The target is AlpA, a phage transcriptional regulator from Catenulispora; the sequence shown may be one domain of it. Its site spans helices and loops, mixing hydrophobic and charged side chains. The binder is a nanobody (VHH).

Target sequence: MPPRHVPIRSIRSSADDSLLSIPQVITELGISRATFYRWRSLRKGPASLRLPNGSIRIRRSDLDAFLTACEEPRH

Starting nanobody: QVQLQESGGGLVQAGGSLRLSCAASGNSISNLYMGWYRQAPGKEREFVAGIGRGATSYADSVKGRFTISRDNAKNTVYLQMNSLKPEDTAVYYCAAHDLGSLRAYWGQGTQVTVSS

Here is the predicted structure of the unmutated complex.
Amino acid sequence: MPPRHVPIRSIRSSADDSLLSIPQVITELGISRATFYRWRSLRKGPASLRLPNGSIRIRRSDLDAFLTACEEPRH
Amino acid sequence: QVQLQESGGGLVQAGGSLRLSCAASGNSISNLYMGWYRQAPGKEREFVAGIGRGATSYADSVKGRFTISRDNAKNTVYLQMNSLKPEDTAVYYCAAHDLGSLRAYWGQGTQVTVSS
Repeated sequence: MPPRHVPIRSIRSSADDSLLSIPQVITELGISRATFYRWRSLRKGPASLRLPNGSIRIRRSDLDAFLTACEEPRH
Repeated sequence: QVQLQESGGGLVQAGGSLRLSCAASGNSISNLYMGWYRQAPGKEREFVAGIGRGATSYADSVKGRFTISRDNAKNTVYLQMNSLKPEDTAVYYCAAHDLGSLRAYWGQGTQVTVSS
């Protein structure tokens, strides 16, 4: 087992940043699946991870960043 | 357009409880994703809790202690905060997210201070 104290600190603990499935995100946000995939086709929506088997996961921190980046000045 | 006003903050001893309210006006919140965020001095704003149509979510640091709820008839969202700790000290902000238009609306914040 390699003594990798620094790499552990450099790699964010998985306990601090949950991975969500697309159904979990859709349910939480209360949107349709079509809406979520439309965001992705437009290069909008939260950042995501693609697993080797093709599954998509969304970090809690990336979902939060997406939601807070929706702030807009009034027109 | 939605205007949000937080209330219910204050000074409380560790182990105590507070209930924050977020009153909305200008439009209904029933179809919006509502959230609570907090910002301590010198730190970035962080997610605390969120509520969609029937699902809730919580930051790990508050699970089991905080409960988000909504009352669509009163157009209001609540954050029940129990077992408060000094690390919960922050300005708490309510946010409304219109996910159809990808717009967000923010309240002015309410201060919560937890003394040891």

Numbering is sequential along each chain, not by an antibody scheme. Initially, the nanobody's CDR1 and CDR2 loops meet the target around Glu28, while CDR3 reaches Trp39, Leu67 and their neighbours. All structures and outcomes here are computed, and none has been tested by experiment.

## Variant 1

Q: What does L102D do in CDR3?

A: It ranks worse than the starting design. Leu102 rests against target Trp39, Lys44, Phe66 and Cys70, whereas the aspartate variant has no reliable pose. A short, charged side chain probably suits this largely hydrophobic patch poorly.

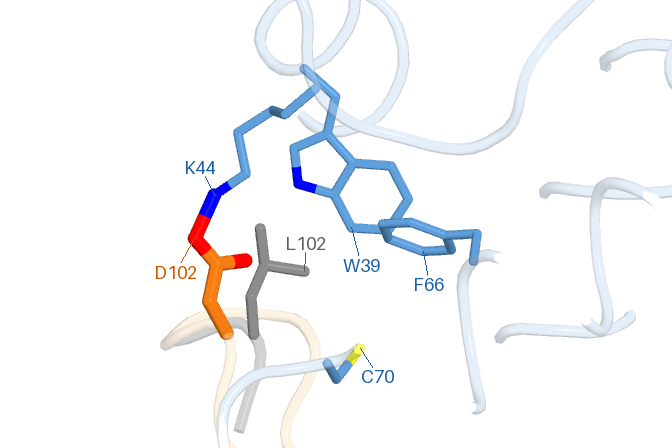
L102D, with the old side chain gray, the new one orange, and target Trp39, Lys44, Phe66 and Cys70 blue. Throughout, dashed lines are the polar contacts of just the one model drawn; the text counts only contacts that most of the models share.

## Variant 2

Q: How does Y33G+A104M fare?

A: Predicted affinity is far lower. Tyr33 in CDR1 hydrogen-bonds to target Glu28 and touches Leu29 and Leu67; Ala104 in CDR3 shares a backbone hydrogen bond with target Cys70. The variant cannot be placed confidently, and either mutation could be responsible.

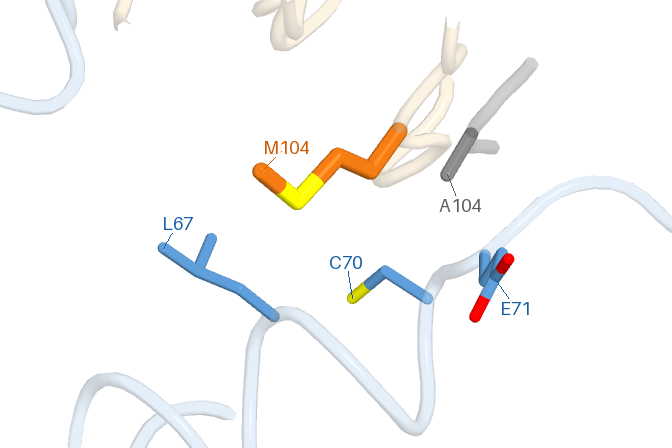
A104M beside target Leu67, Cys70 and Glu71.

## Variant 3

Q: What about Y33H alone?

A: It ranks about the same and is not kept. His33 retains target Leu29 but loses Glu28 and Leu67. Binder His97 gains contact with target Cys70, which may compensate.

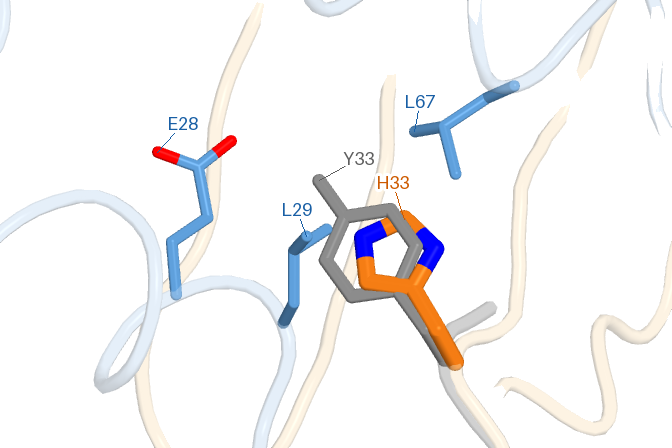
Y33H with target Glu28, Leu29 and Leu67.

## Variant 4

Q: What follows from H97F in CDR3?

A: It comes out ahead in the prediction and becomes the running best. Phe97 gives up histidine's hydrogen bond to the backbone of target Leu67 but still lies against that residue. A nonpolar ring may simply match the leucine better.

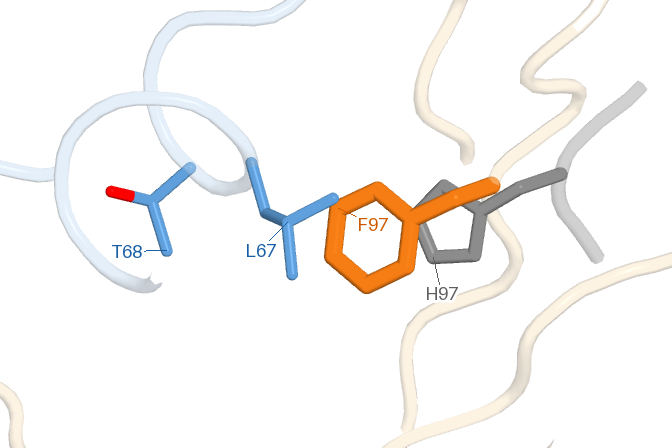
H97F near target Leu67 and Thr68.

## Variant 5

Q: How does S57A+R103V compare?

A: Predicted affinity increases, and both mutations are kept. In CDR2, Ala57 still touches target Glu28, without serine's hydrogen bond. In CDR3, Val103 meets target Pro73 as arginine did. A compact hydrophobic group may suit the proline ring, but neither mutation is tested alone.

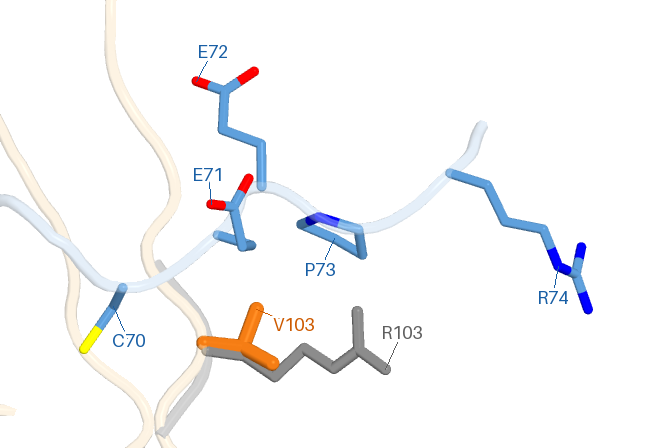
R103V along target Cys70 to Arg74.

## Variant 6

Q: What happens with F97H+V103R, which restores two starting residues?

A: The variant is predicted to bind worse, so Phe97 and Val103 stay. His97 recovers its hydrogen bond to the backbone of target Leu67, while Arg103 only grazes target Cys70, Glu71 and Pro73. Nonpolar packing may matter more here than that bond.

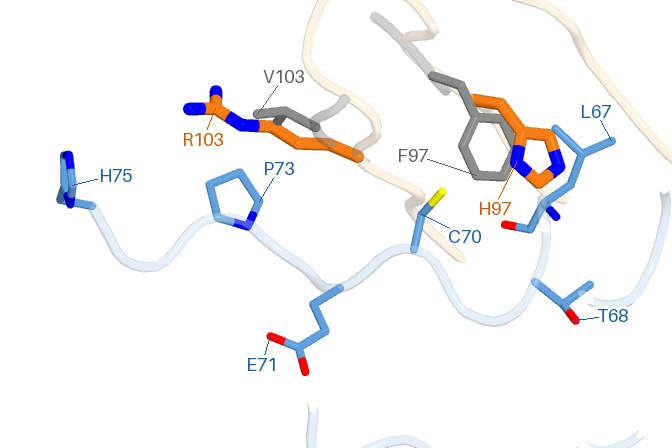
F97H+V103R with target Leu67, Cys70, Glu71 and Pro73.

## Variant 7

Q: What is the effect of M34V+S101P?

A: It ranks better, and both mutations join the running best. Neither position 34 in CDR1 nor 101 in CDR3 holds a steady target contact before or after, so contacts do not explain the gain. Proline might stiffen CDR3, or valine might alter the nanobody's internal packing.

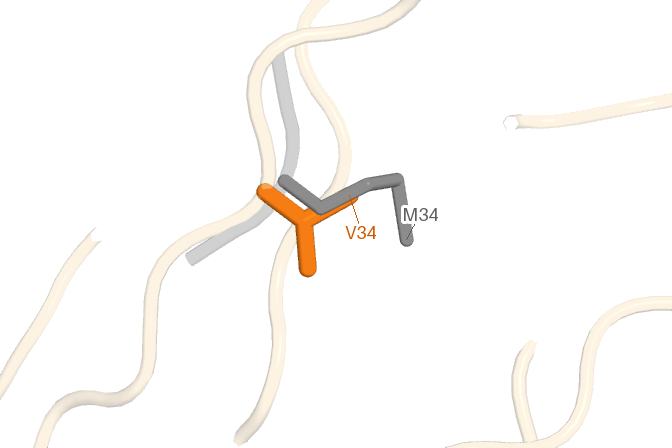
M34V, with no target residue near enough to draw.

## Variant 8

Q: Where does L32Y+A55N land?

A: It comes out behind in the prediction. Position 32 in CDR1 has no lasting target contact with either side chain, and Asn55 in CDR2 touches target Thr27 just as alanine does. The contacts leave the loss unexplained.

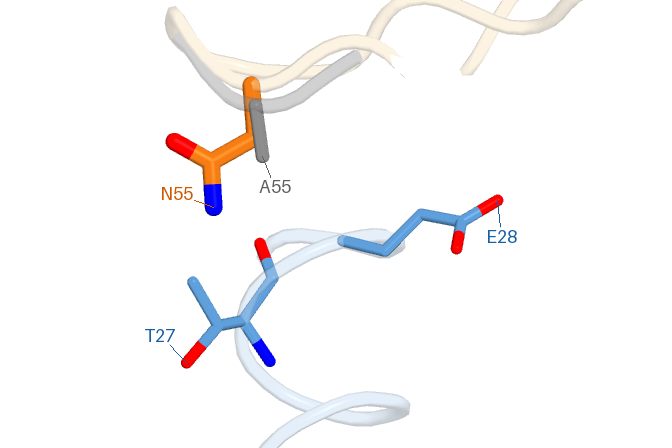
A55N beside target Thr27 and Glu28.

## Variant 9

Q: What does R53I do in CDR2?

A: Predicted affinity is about unchanged, and Arg53 stays. Arginine hydrogen-bonds to the backbone of target Gly30, which isoleucine only brushes. That bond seems to contribute little.

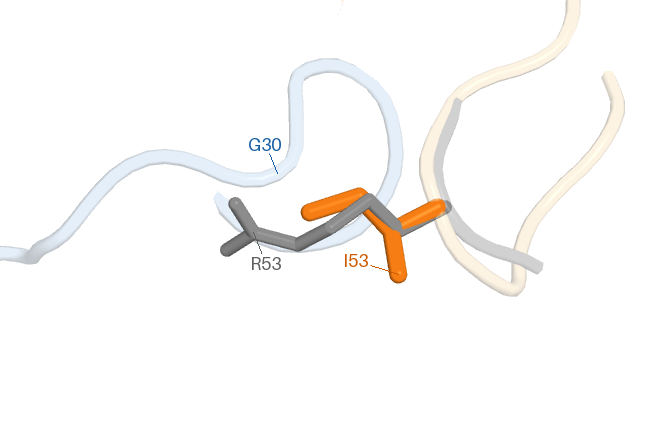
R53I near target Gly30.

## Variant 10

Q: How does G52E+L102Y turn out?

A: It ranks far worse, with no dependable pose. Gly52 in CDR2 lies at the edge of target Glu28, so a glutamate could be repelled. Tyrosine may also be too large for Leu102's place against target Trp39 and Phe66.

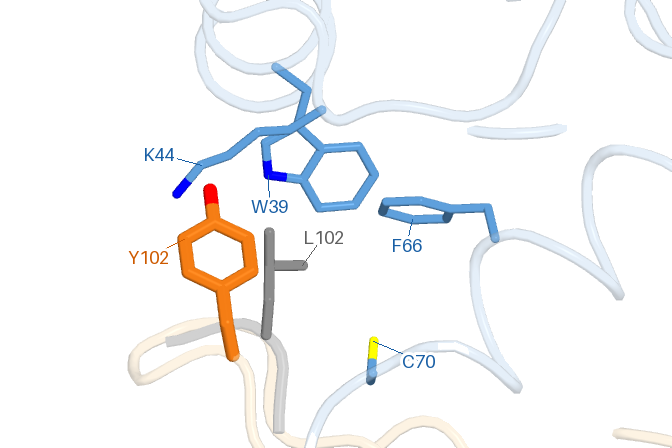
L102Y laid onto the earlier design's pose, with target Trp39, Lys44, Phe66 and Cys70.

## Variant 11

Q: What about L102F+A104R?

A: Predicted affinity decreases sharply. Phe102 keeps leucine's partners and adds a backbone hydrogen bond with target Glu71. Ala104 by now touches target Cys70 and pairs backbones with Glu71; Arg104 preserves both, adding hydrogen bonds to the target's Thr68 and Cys70 backbones and a salt bridge with Glu72.

Elsewhere, binder Tyr37 loses target Thr68, and binder Leu99 trades target Ile31 for Leu67. The bulkier pair may shift the interface at a cost that the new bonds cannot repay.

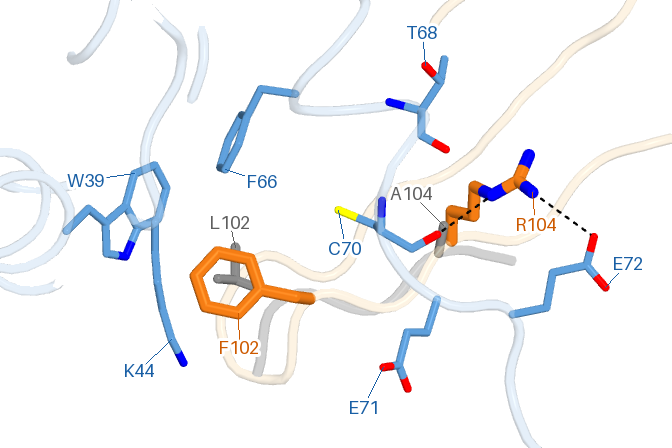
L102F+A104R with target Trp39, Phe66, Thr68, Cys70, Glu71 and Glu72.

## Variant 12

Q: What comes of L99I+A104H?

A: It is predicted to bind far worse, and no trustworthy pose emerges. Leu99 in CDR3 nestles against target Leu29, Ile31 and Trp39. Isoleucine branches nearer the backbone and may fit badly there, or histidine may crowd Ala104's spot beside target Cys70.

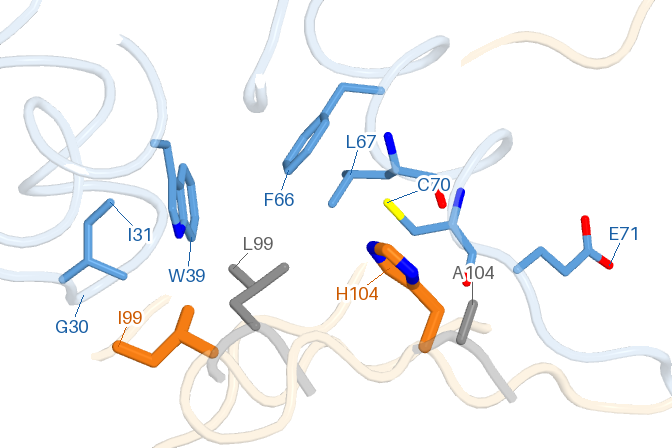
L99I+A104H with target Ile31, Trp39, Cys70 and Glu71.

## Variant 13

Q: How does Y33F compare?

A: Predicted affinity is lower. Phe33 still contacts target Glu28, Leu29 and Leu67 but lacks the hydroxyl that bonds to Glu28. Histidine lost that bond without penalty in an earlier design, so the preference may be for a ring with some polarity.

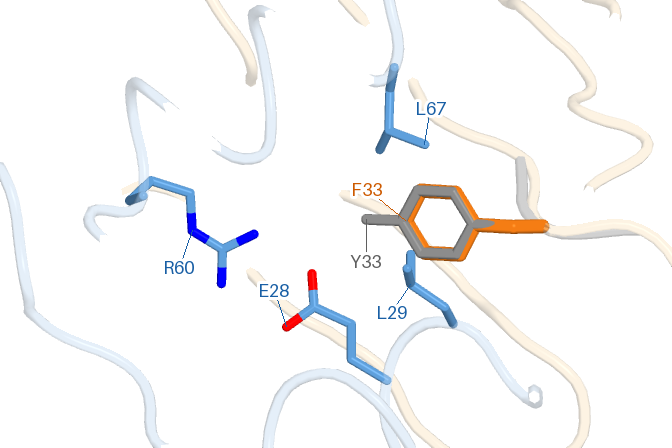
Y33F among target Glu28, Leu29, Arg60 and Leu67.

## Variant 14

Q: What does A57E+V103R do?

A: It comes out far behind in the prediction and lacks a convincing pose. Glutamate replaces an alanine touching target Glu28, where like charges could repel. Arginine also removes the valine resting on target Pro73, so the blame cannot be assigned.

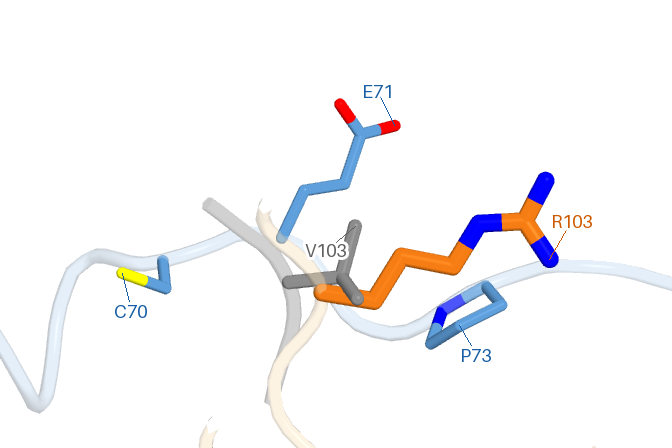
V103R laid onto the earlier design's pose, with target Cys70, Glu71 and Pro73.

## Variant 15

Q: And A57R+L99G?

A: This ranks far worse, with no reliable placement. Arginine could in principle pair with target Glu28, but it is much bulkier than Ala57. Glycine removes Leu99's packing against target Leu29, Ile31 and Trp39, which could mask any benefit.

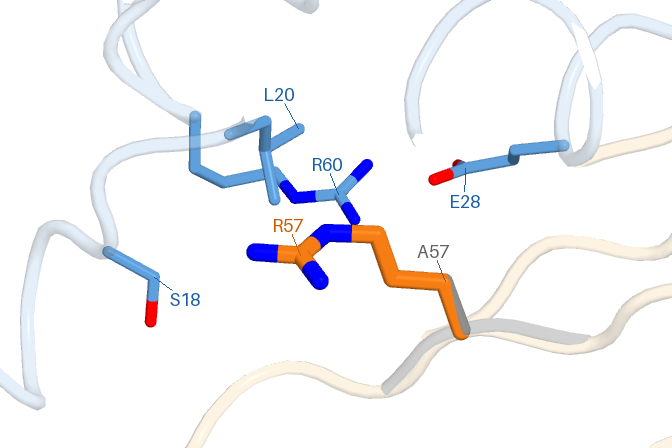
A57R laid onto the earlier design's pose, with target Ser18, Leu20, Glu28 and Arg60.

## Variant 16

Q: How does A104I+Y105D fare?

A: Predicted affinity decreases steeply, and the pose becomes uncertain. Ala104 lies along target Cys70 and Glu71, and its CDR3 neighbour Tyr105 leans on target Pro73. Isoleucine may obstruct the backbone pairing, while aspartate replaces a ring with negative charge near an acidic stretch.

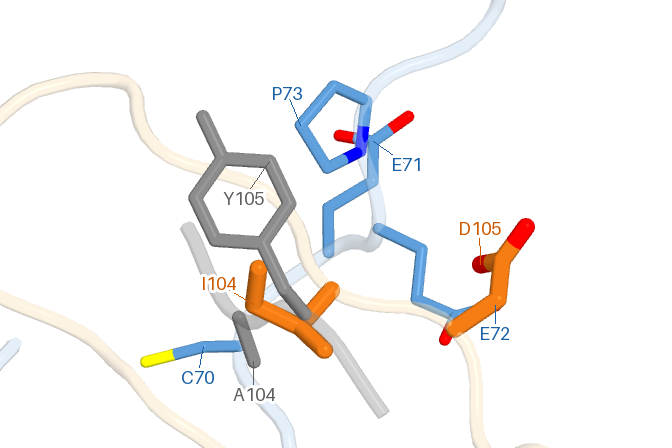
A104I+Y105D laid onto the earlier design's pose, along target Cys70 to Pro73.

## Variant 17

Q: What happens with F97I+L99F?

A: Predicted affinity is much lower. Ile97 still meets target Leu67, and Phe99 keeps target Leu29, Ile31 and Trp39 while adding Leu67. These contacts do not account for the drop; side-chain shape may matter beyond hydrophobicity.

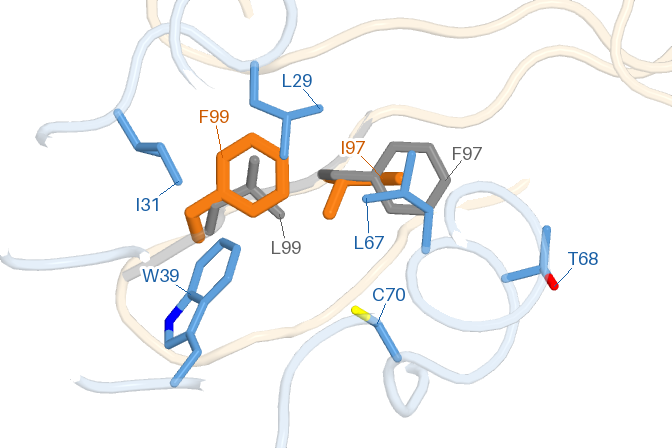
F97I+L99F with target Leu29, Ile31, Trp39 and Leu67.

## Variant 18

Q: Where does L99V+Y105F land?

A: It comes out far behind in the prediction, without a credible pose. Phenylalanine retains the ring that Tyr105 offers target Pro73, whereas valine may not reach across target Leu29, Ile31 and Trp39. That makes L99V the likelier cause, though it is not isolated.

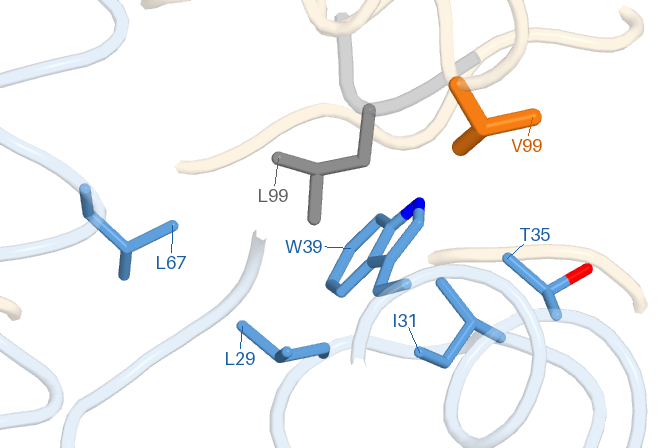
L99V with target Leu29, Ile31, Thr35, Trp39 and Leu67.

## Variant 19

Q: What does G52E+L99V do?

A: It is predicted to bind far worse and cannot be positioned with confidence. Both mutations appeared in earlier losing pairs. Added negative charge near target Glu28, a shorter reach toward target Trp39, or both could explain it.

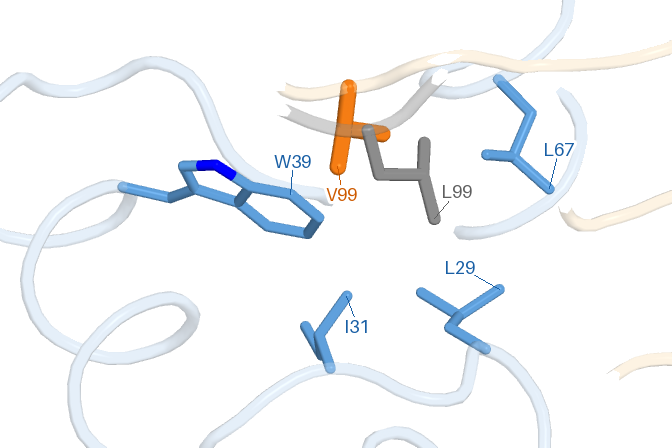
L99V laid onto the earlier design's pose, with target Leu29, Ile31, Trp39 and Leu67.

## What the target wants

The overall best design carries M34V+S57A+H97F+S101P+R103V. It ranks far better than the start, and its predicted interface is moderately confident.

Final nanobody: QVQLQESGGGLVQAGGSLRLSCAASGNSISNLYVGWYRQAPGKEREFVAGIGRGATAYADSVKGRFTISRDNAKNTVYLQMNSLKPEDTAVYYCAAFDLGPLVAYWGQGTQVTVSS

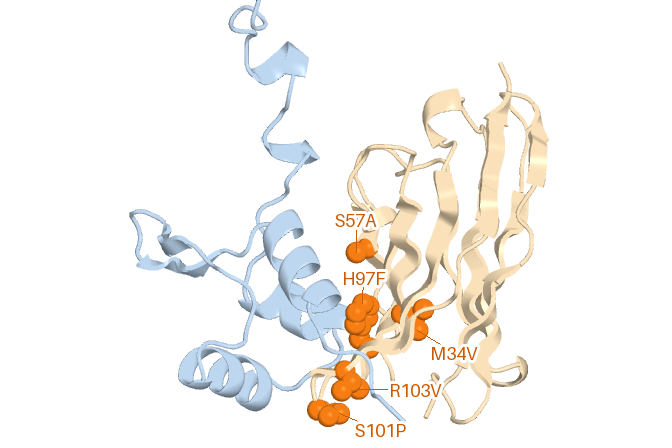
The final complex, with the target pale blue, the binder pale orange and side chains that differ from the start as orange spheres.

The predictions favor a closely fitting hydrophobic CDR3: Leu99 against target Leu29, Ile31 and Trp39; Leu102 against target Trp39, Lys44, Phe66 and Cys70; and Phe97 against target Leu67. Binder Val103 and Tyr105 meet target Pro73, while small Ala104 pairs its backbone with target Glu71.

Beside target Glu28, they favor a ring with a polar group at binder position 33 and appear to prefer small, uncharged residues at 52 and 57. Val34 and Pro101 help as a pair without steady target contact. Framework Tyr37, Phe47, Asp60 and Trp106 also touch the target but are never varied.

The predictions argue against replacing either leucine, enlarging Ala104 or adding charge near target Glu28, although most of that evidence comes from paired mutations. Here, fit appears to count for more than extra hydrogen bonds or salt bridges.